The target was an opine dehydrogenase domain-containing protein from Eubacteriales, possibly a single domain of it: MEHVLCACTMFGEQAGSDTLEHYFVSTGFIDLLPLALEIAGELGLGNEEMIEAICKVADKCSIYPPIINRGAWFTKVYKEKLLEARADILVYKKCRR

The starting design was an 89-residue minibinder: SMRELLREIDRFLRQLGGEKDEGVREARRALRAGMSAEGLLELVRGLQQAVRETGSRRARRRLRRYMELIFDFLEKNHRAEYEEWARQQ

A model of the two together, with the target as the first chain:
Amino acid sequence: MEHVLCACTMFGEQAGSDTLEHYFVSTGFIDLLPLALEIAGELGLGNEEMIEAICKVADKCSIYPPIINRGAWFTKVYKEKLLEARADILVYKKCRR
Amino acid sequence: SMRELLREIDRFLRQLGGEKDEGVREARRALRAGMSAEGLLELVRGLQQAVRETGSRRARRRLRRYMELIFDFLEKNHRAEYEEWARQQ
């Protein structure tokens, strides 16, 4: 059941809108969910990538938090983590073939 | 079941080595409060703190998964309390 995401093997199987919202709530970025949806949409990426990305963003924030402009920090870091998540997911899906 | 999940969370928090970590202590205290909306939200608060305290990426992912499962239960069984709490986050 948990085989969909290499980086998120403990979860991610039910990557609907409720699940996505929950991860944004638990990571402390729920206020930025509209922005996150816009960024992912521009890149053609979906909920799987967004969940993986927000977890990676939270990890980075614990070490390198924003100082002045949280919105600008988030835009840069989240976009980077989305691309990383896309790569991870593609590798995972290729390994399942 | 939520009861089985709470037992699993307790086992994991023990493995995480919790006596020095404020979040782990807080979460384990909340586990004793049972399955009320207030008790589960206190558990979430402790788990959020434990995520900030742990250096292990695998541990953080598991803790976030536990919170996801708790939120799913709260939305199904205590939606009003969950939505009010989430709005304040």

The site was largely helical. The binder's fourth helix presented arginines to the target's acidic Glu52 and Asp59, and joined the fifth helix in covering target His22, Val25 and Ser26. All structures and outcomes were computed, so every statement about binding is a prediction, not a measurement.

## Trial 1: R60Y and R64V

R60Y with R64V greatly reduced predicted binding relative to the start. Both binder arginines, a turn apart on the fourth helix, had formed salt bridges with target Asp59. Neither replacement carried a charge, which probably explains why the model could no longer place the binder reliably.

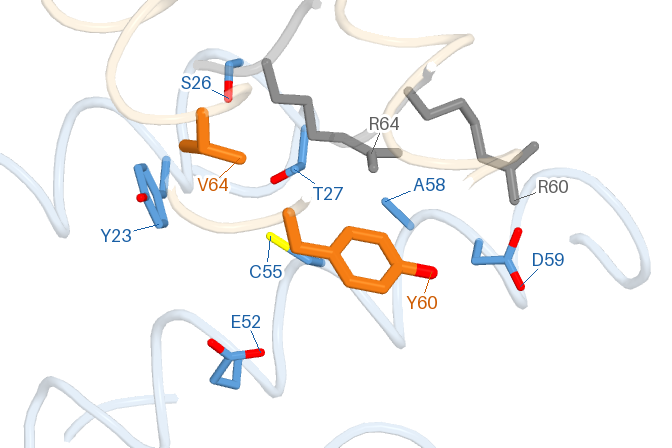
R60Y and R64V near target Cys55 and Asp59, with old side chains gray, new ones orange and target residues blue. The close-ups each come from a single predicted structure, whose polar contacts are dashed; a bond that most other predictions lack is treated as absent in the text.

## Trial 2: R64K

R64K alone scored far below the start. Lysine kept the charge that binder Arg64 had paired with target Asp59, yet the binding geometry became uncertain. Arginine's longer reach and broad, hydrogen-bonding guanidinium group may have mattered beyond charge.

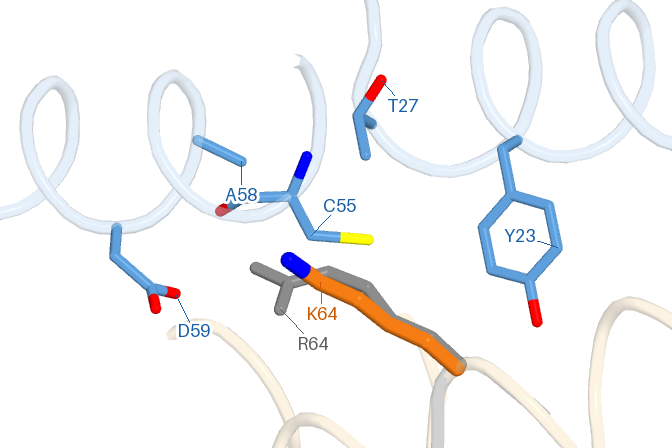
R64K, overlaid on the earlier pose, near target Cys55 and Asp59.

## Trial 3: D72V and E75L

D72V with E75L made the design much less likely to bind, by the model. On the fourth helix, binder Asp72 had grazed target His22, while Glu75 had hydrogen-bonded to it despite lying near the target's like-charged Asp18 and Glu21. Hydrophobic replacements would remove both the repulsion and that bond, but no dependable complex emerged to explain the result.

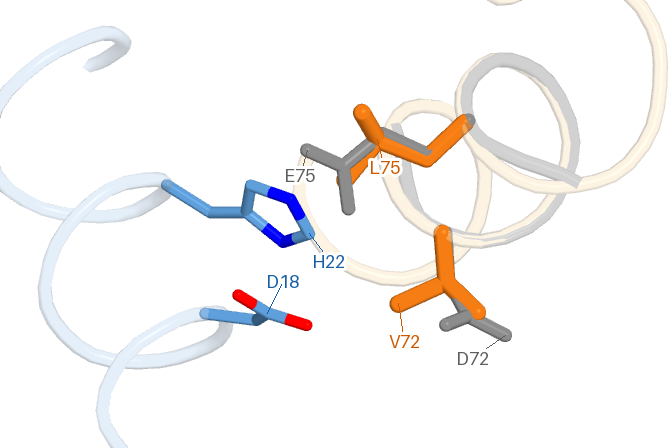
D72V and E75L, overlaid on the earlier pose, near target Asp18 and His22.

## Trial 4: R61W and E75I

R61W with E75I was expected to reduce affinity sharply, so the start remained the best design so far. Binder Arg61 had touched target Ala7 and formed a salt bridge with target Glu52, though close to the target's positive Lys56. Tryptophan could not keep that bridge, nor isoleucine the hydrogen bond to target His22. Either loss might have contributed, and the new contacts were unresolved.

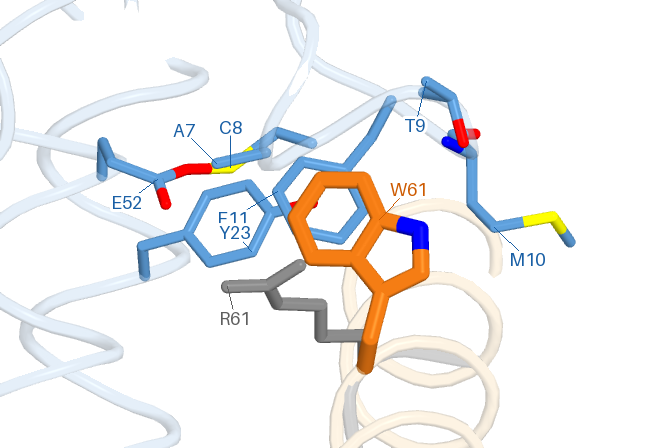
R61W, overlaid on the earlier pose, near target Ala7, Met10 and Glu52.

## Trial 5: F71L and E75S

F71L with E75S improved predicted binding, and both substitutions were carried forward. Binder Phe71 had rested against target His22, Val25 and Ser26, whereas the smaller Leu71 kept only His22. Binder Ser75 gave up the hydrogen bond to that histidine but removed a negative charge beside target Asp18 and Glu21.

Elsewhere, binder Tyr82 gained a hydrogen bond to target Glu21, while binder Asp72 and Arg60 settled against target His22 and Asp59, respectively. Less repulsion and less bulk may have allowed a better fit, but neither substitution was tested alone.

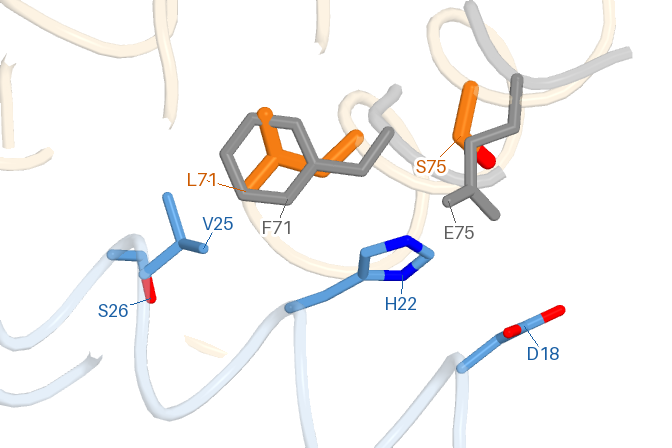
F71L and E75S near target Asp18, His22, Val25 and Ser26.

## Trial 6: R57Y and R64I

R57Y with R64I scored far below the best design so far. Replacing binder Arg57 removed a like charge near target Lys56, but isoleucine could not reproduce binder Arg64's salt bridge to target Asp59. The complex was poorly defined, and trial 2 suggests that losing Arg64 could have been enough.

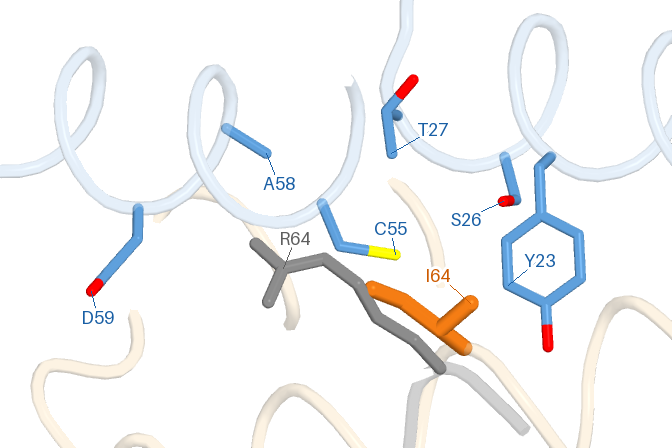
R64I near target Tyr23, Cys55 and Asp59.

## Trial 7: R60N and Q89I

With R60N and Q89I, predicted binding was greatly reduced. Binder Arg60 had paired with target Asp59, and the binder's terminal Gln89 had lain against target Val25. Isoleucine should suit a valine neighbour, so the short, neutral asparagine seemed the likelier cause, although no reliable structure confirmed this.

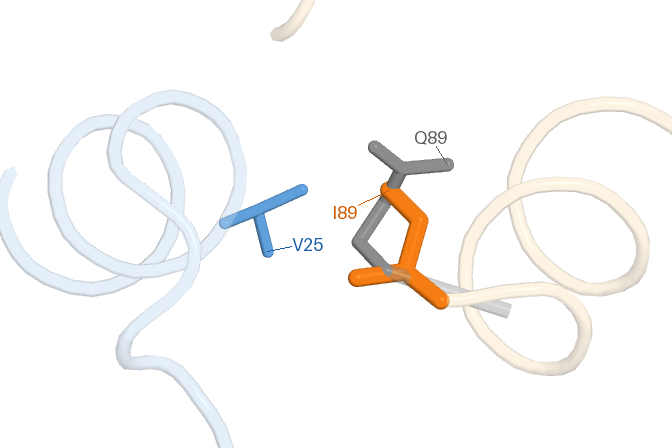
Q89I, overlaid on the earlier pose, near target Val25.

## Trial 8: Q48N and M67N

Q48N with M67N left the design far less likely to bind, by the model. Gln48, on the binder's third helix, had hydrogen-bonded to the backbone of target Ser26, and binder Met67 had packed against the same serine. The shorter asparagines may have fallen out of reach, though their placement was uncertain.

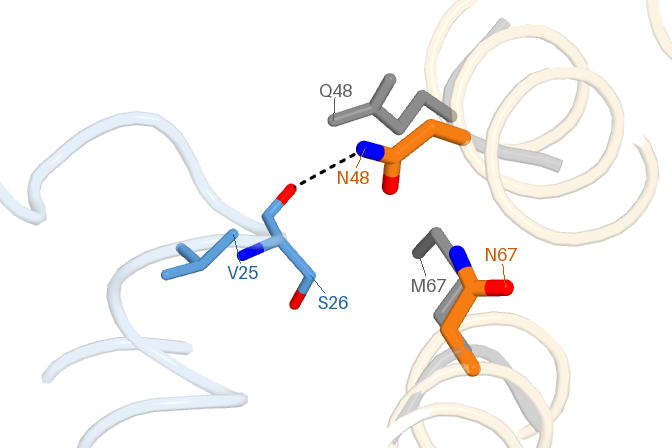
Q48N and M67N near target Val25 and Ser26.

## Trial 9: Q48K and Y82N

Q48K with Y82N was expected to reduce affinity greatly. Tyr82, on the binder's fifth helix, had offered its ring to target His22 and a hydrogen bond to target Glu21. Asparagine was probably too small to do both, and lysine may have disturbed the bond to target Ser26. The model found no convincing arrangement.

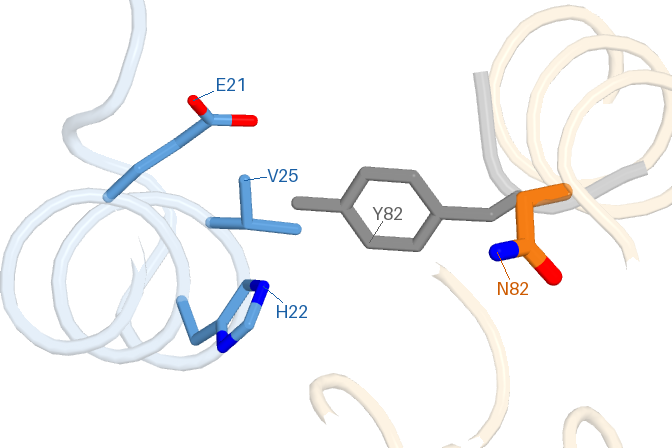
Y82N, overlaid on the earlier pose, near target Glu21 and His22.

## Trial 10: Q48Y and R58H

Q48Y with R58H scored far below the best design so far. Binder Arg58 had only brushed target Glu2, so suspicion fell on the bulky tyrosine displacing glutamine's bond to the backbone of target Ser26. With paired substitutions and an unresolved complex, that remained an inference.

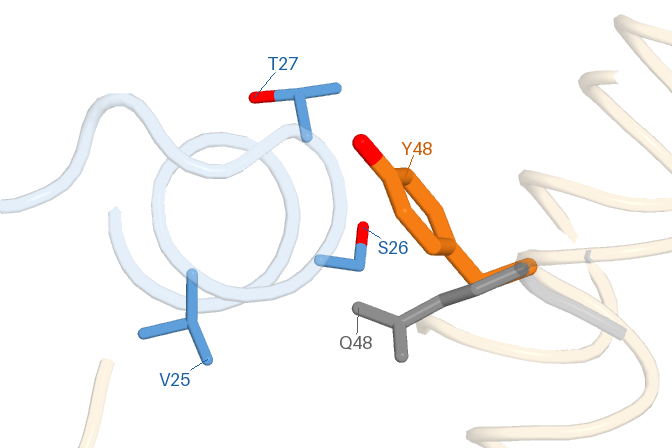
Q48Y, overlaid on the earlier pose, near target Val25, Ser26 and Thr27.

## Trial 11: R61L and E68D

R61L with E68D sharply reduced predicted binding. Binder Arg61 had contacted target Leu5 and paired with target Glu52, while binder Glu68 had hydrogen-bonded to target Thr19 and lain against target Tyr23. Leucine lacked the charge and aspartate was one carbon shorter, so either could have unsettled the modelled complex.

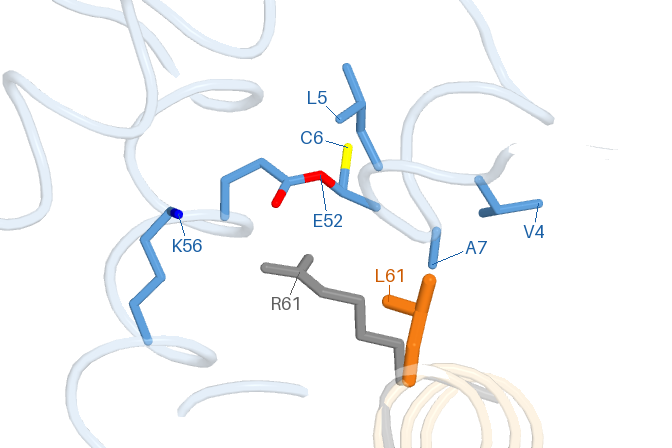
R61L, overlaid on the earlier pose, near target Leu5, Glu52 and Lys56.

## Trial 12: R58M

R58M left predicted binding essentially unchanged and was not carried forward. Binder Arg58 had made only glancing contact with target Glu2, and methionine found no consistent partner. This fourth-helix position appeared to contribute little.

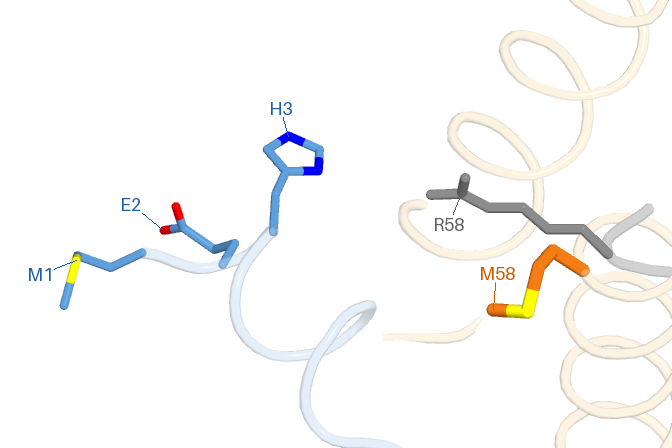
R58M near target Met1, Glu2 and His3.

## Trial 13: M67Y

M67Y made binding much less likely, by the model. The binder's flexible Met67 had fitted against target Ser26, where a rigid aromatic ring may have been too large. No trustworthy placement was available to check this.

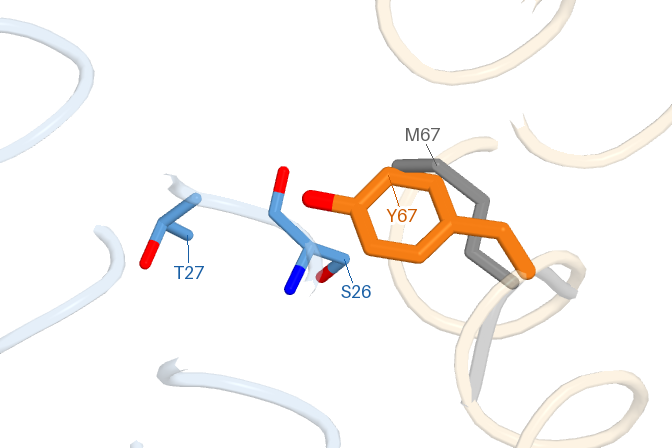
M67Y, overlaid on the earlier pose, near target Ser26 and Thr27.

## Trial 14: Y82F

Y82F was expected to reduce affinity by a wide margin. Phenylalanine retained the ring that had met target His22 but lacked the hydroxyl for bonding to target Glu21. The binder's position became uncertain after this small change, suggesting that the hydrogen bond was important.

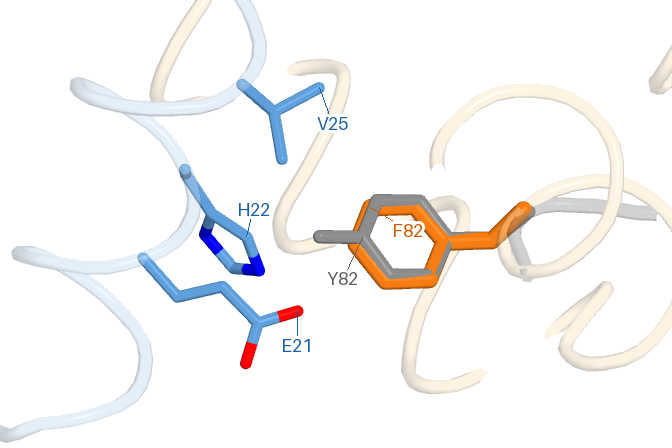
Y82F, overlaid on the earlier pose, near target Glu21 and His22.

## Trial 15: W85F

W85F scored above the best design so far and was carried forward. On the fifth helix, phenylalanine packed against target Val25 as tryptophan had, while binder Leu71 gained contacts with target Val25 and Ser26. The smaller ring may have let the neighbouring helix sit more snugly.

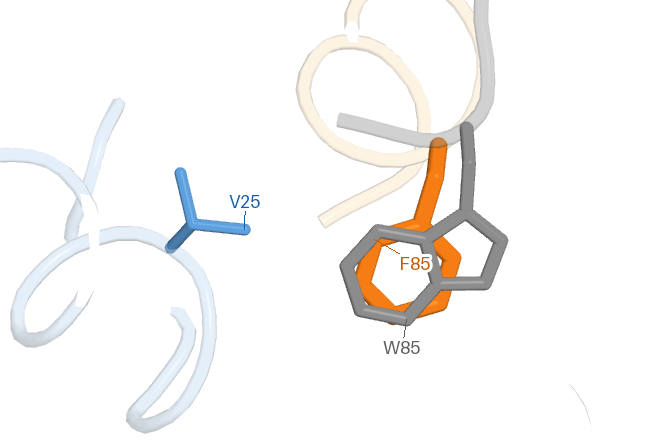
W85F near target Val25.

## Trial 16: R60K and R65F

After R60K and R65F, predicted binding was greatly reduced. Binder Arg60 had formed a salt bridge with target Asp59, and binder Arg65 had lain along target Met10. Lysine could in principle pair with aspartate, and phenylalanine pack against methionine, so the old contacts did not explain the result, and the new ones were undetermined.

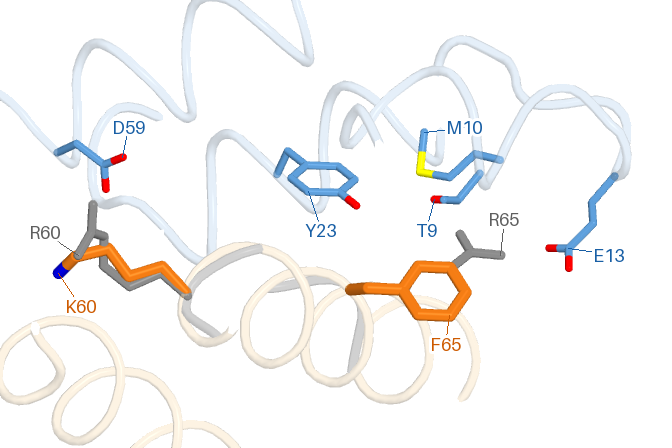
R60K and R65F, overlaid on the earlier pose, near target Met10 and Asp59.

## Trial 17: A86F

A86F scored far below the best design so far. On the fifth helix, binder Ala86 had touched target Val25, and phenylalanine also reached target Glu21 and His22. Binder Arg64 gained contact with target Thr27, and binder Tyr82 a hydrogen bond to target His22. However, binder Gln48 lost its bond to target Ser26, and binder Arg60 its packing against target Asp59. The added bulk may have tilted the binder, trading useful contacts for poorer ones.

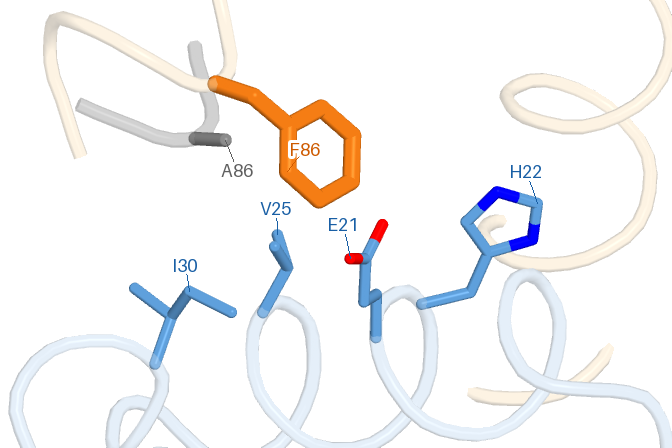
A86F near target Glu21, His22 and Val25.

## The design and its interface

The overall best design carried F71L, E75S and W85F, and scored far above the start with a confidently predicted interface: SMRELLREIDRFLRQLGGEKDEGVREARRALRAGMSAEGLLELVRGLQQAVRETGSRRARRRLRRYMELILDFLSKNHRAEYEEFARQQ

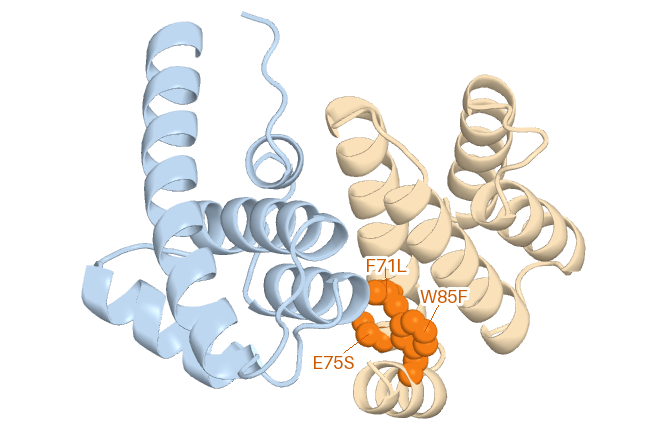
The whole final complex, with the target pale blue, the binder pale orange and side chains that differ from the start as orange spheres.

The predictions favored arginines at binder positions 60 and 64, facing target Asp59, and even lysine was a poor substitute at 64. They also favored tyrosine at 82, with its hydroxyl for target Glu21 and its ring for target His22. Paired substitutions gave weaker support for keeping the binder's long polar Gln48, Arg61, Arg65 and Glu68.

Around target His22, Val25 and Ser26, the model preferred hydrophobic side chains of restrained size: binder Met67, Leu71, Phe85 and Ala86. A small, neutral Ser75 near the target's acidic Asp18 and Glu21 was favored in combination with Leu71. The predictions argued against aromatic rings at binder positions 67 and 86, and against adding contacts at the expense of the established polar ones.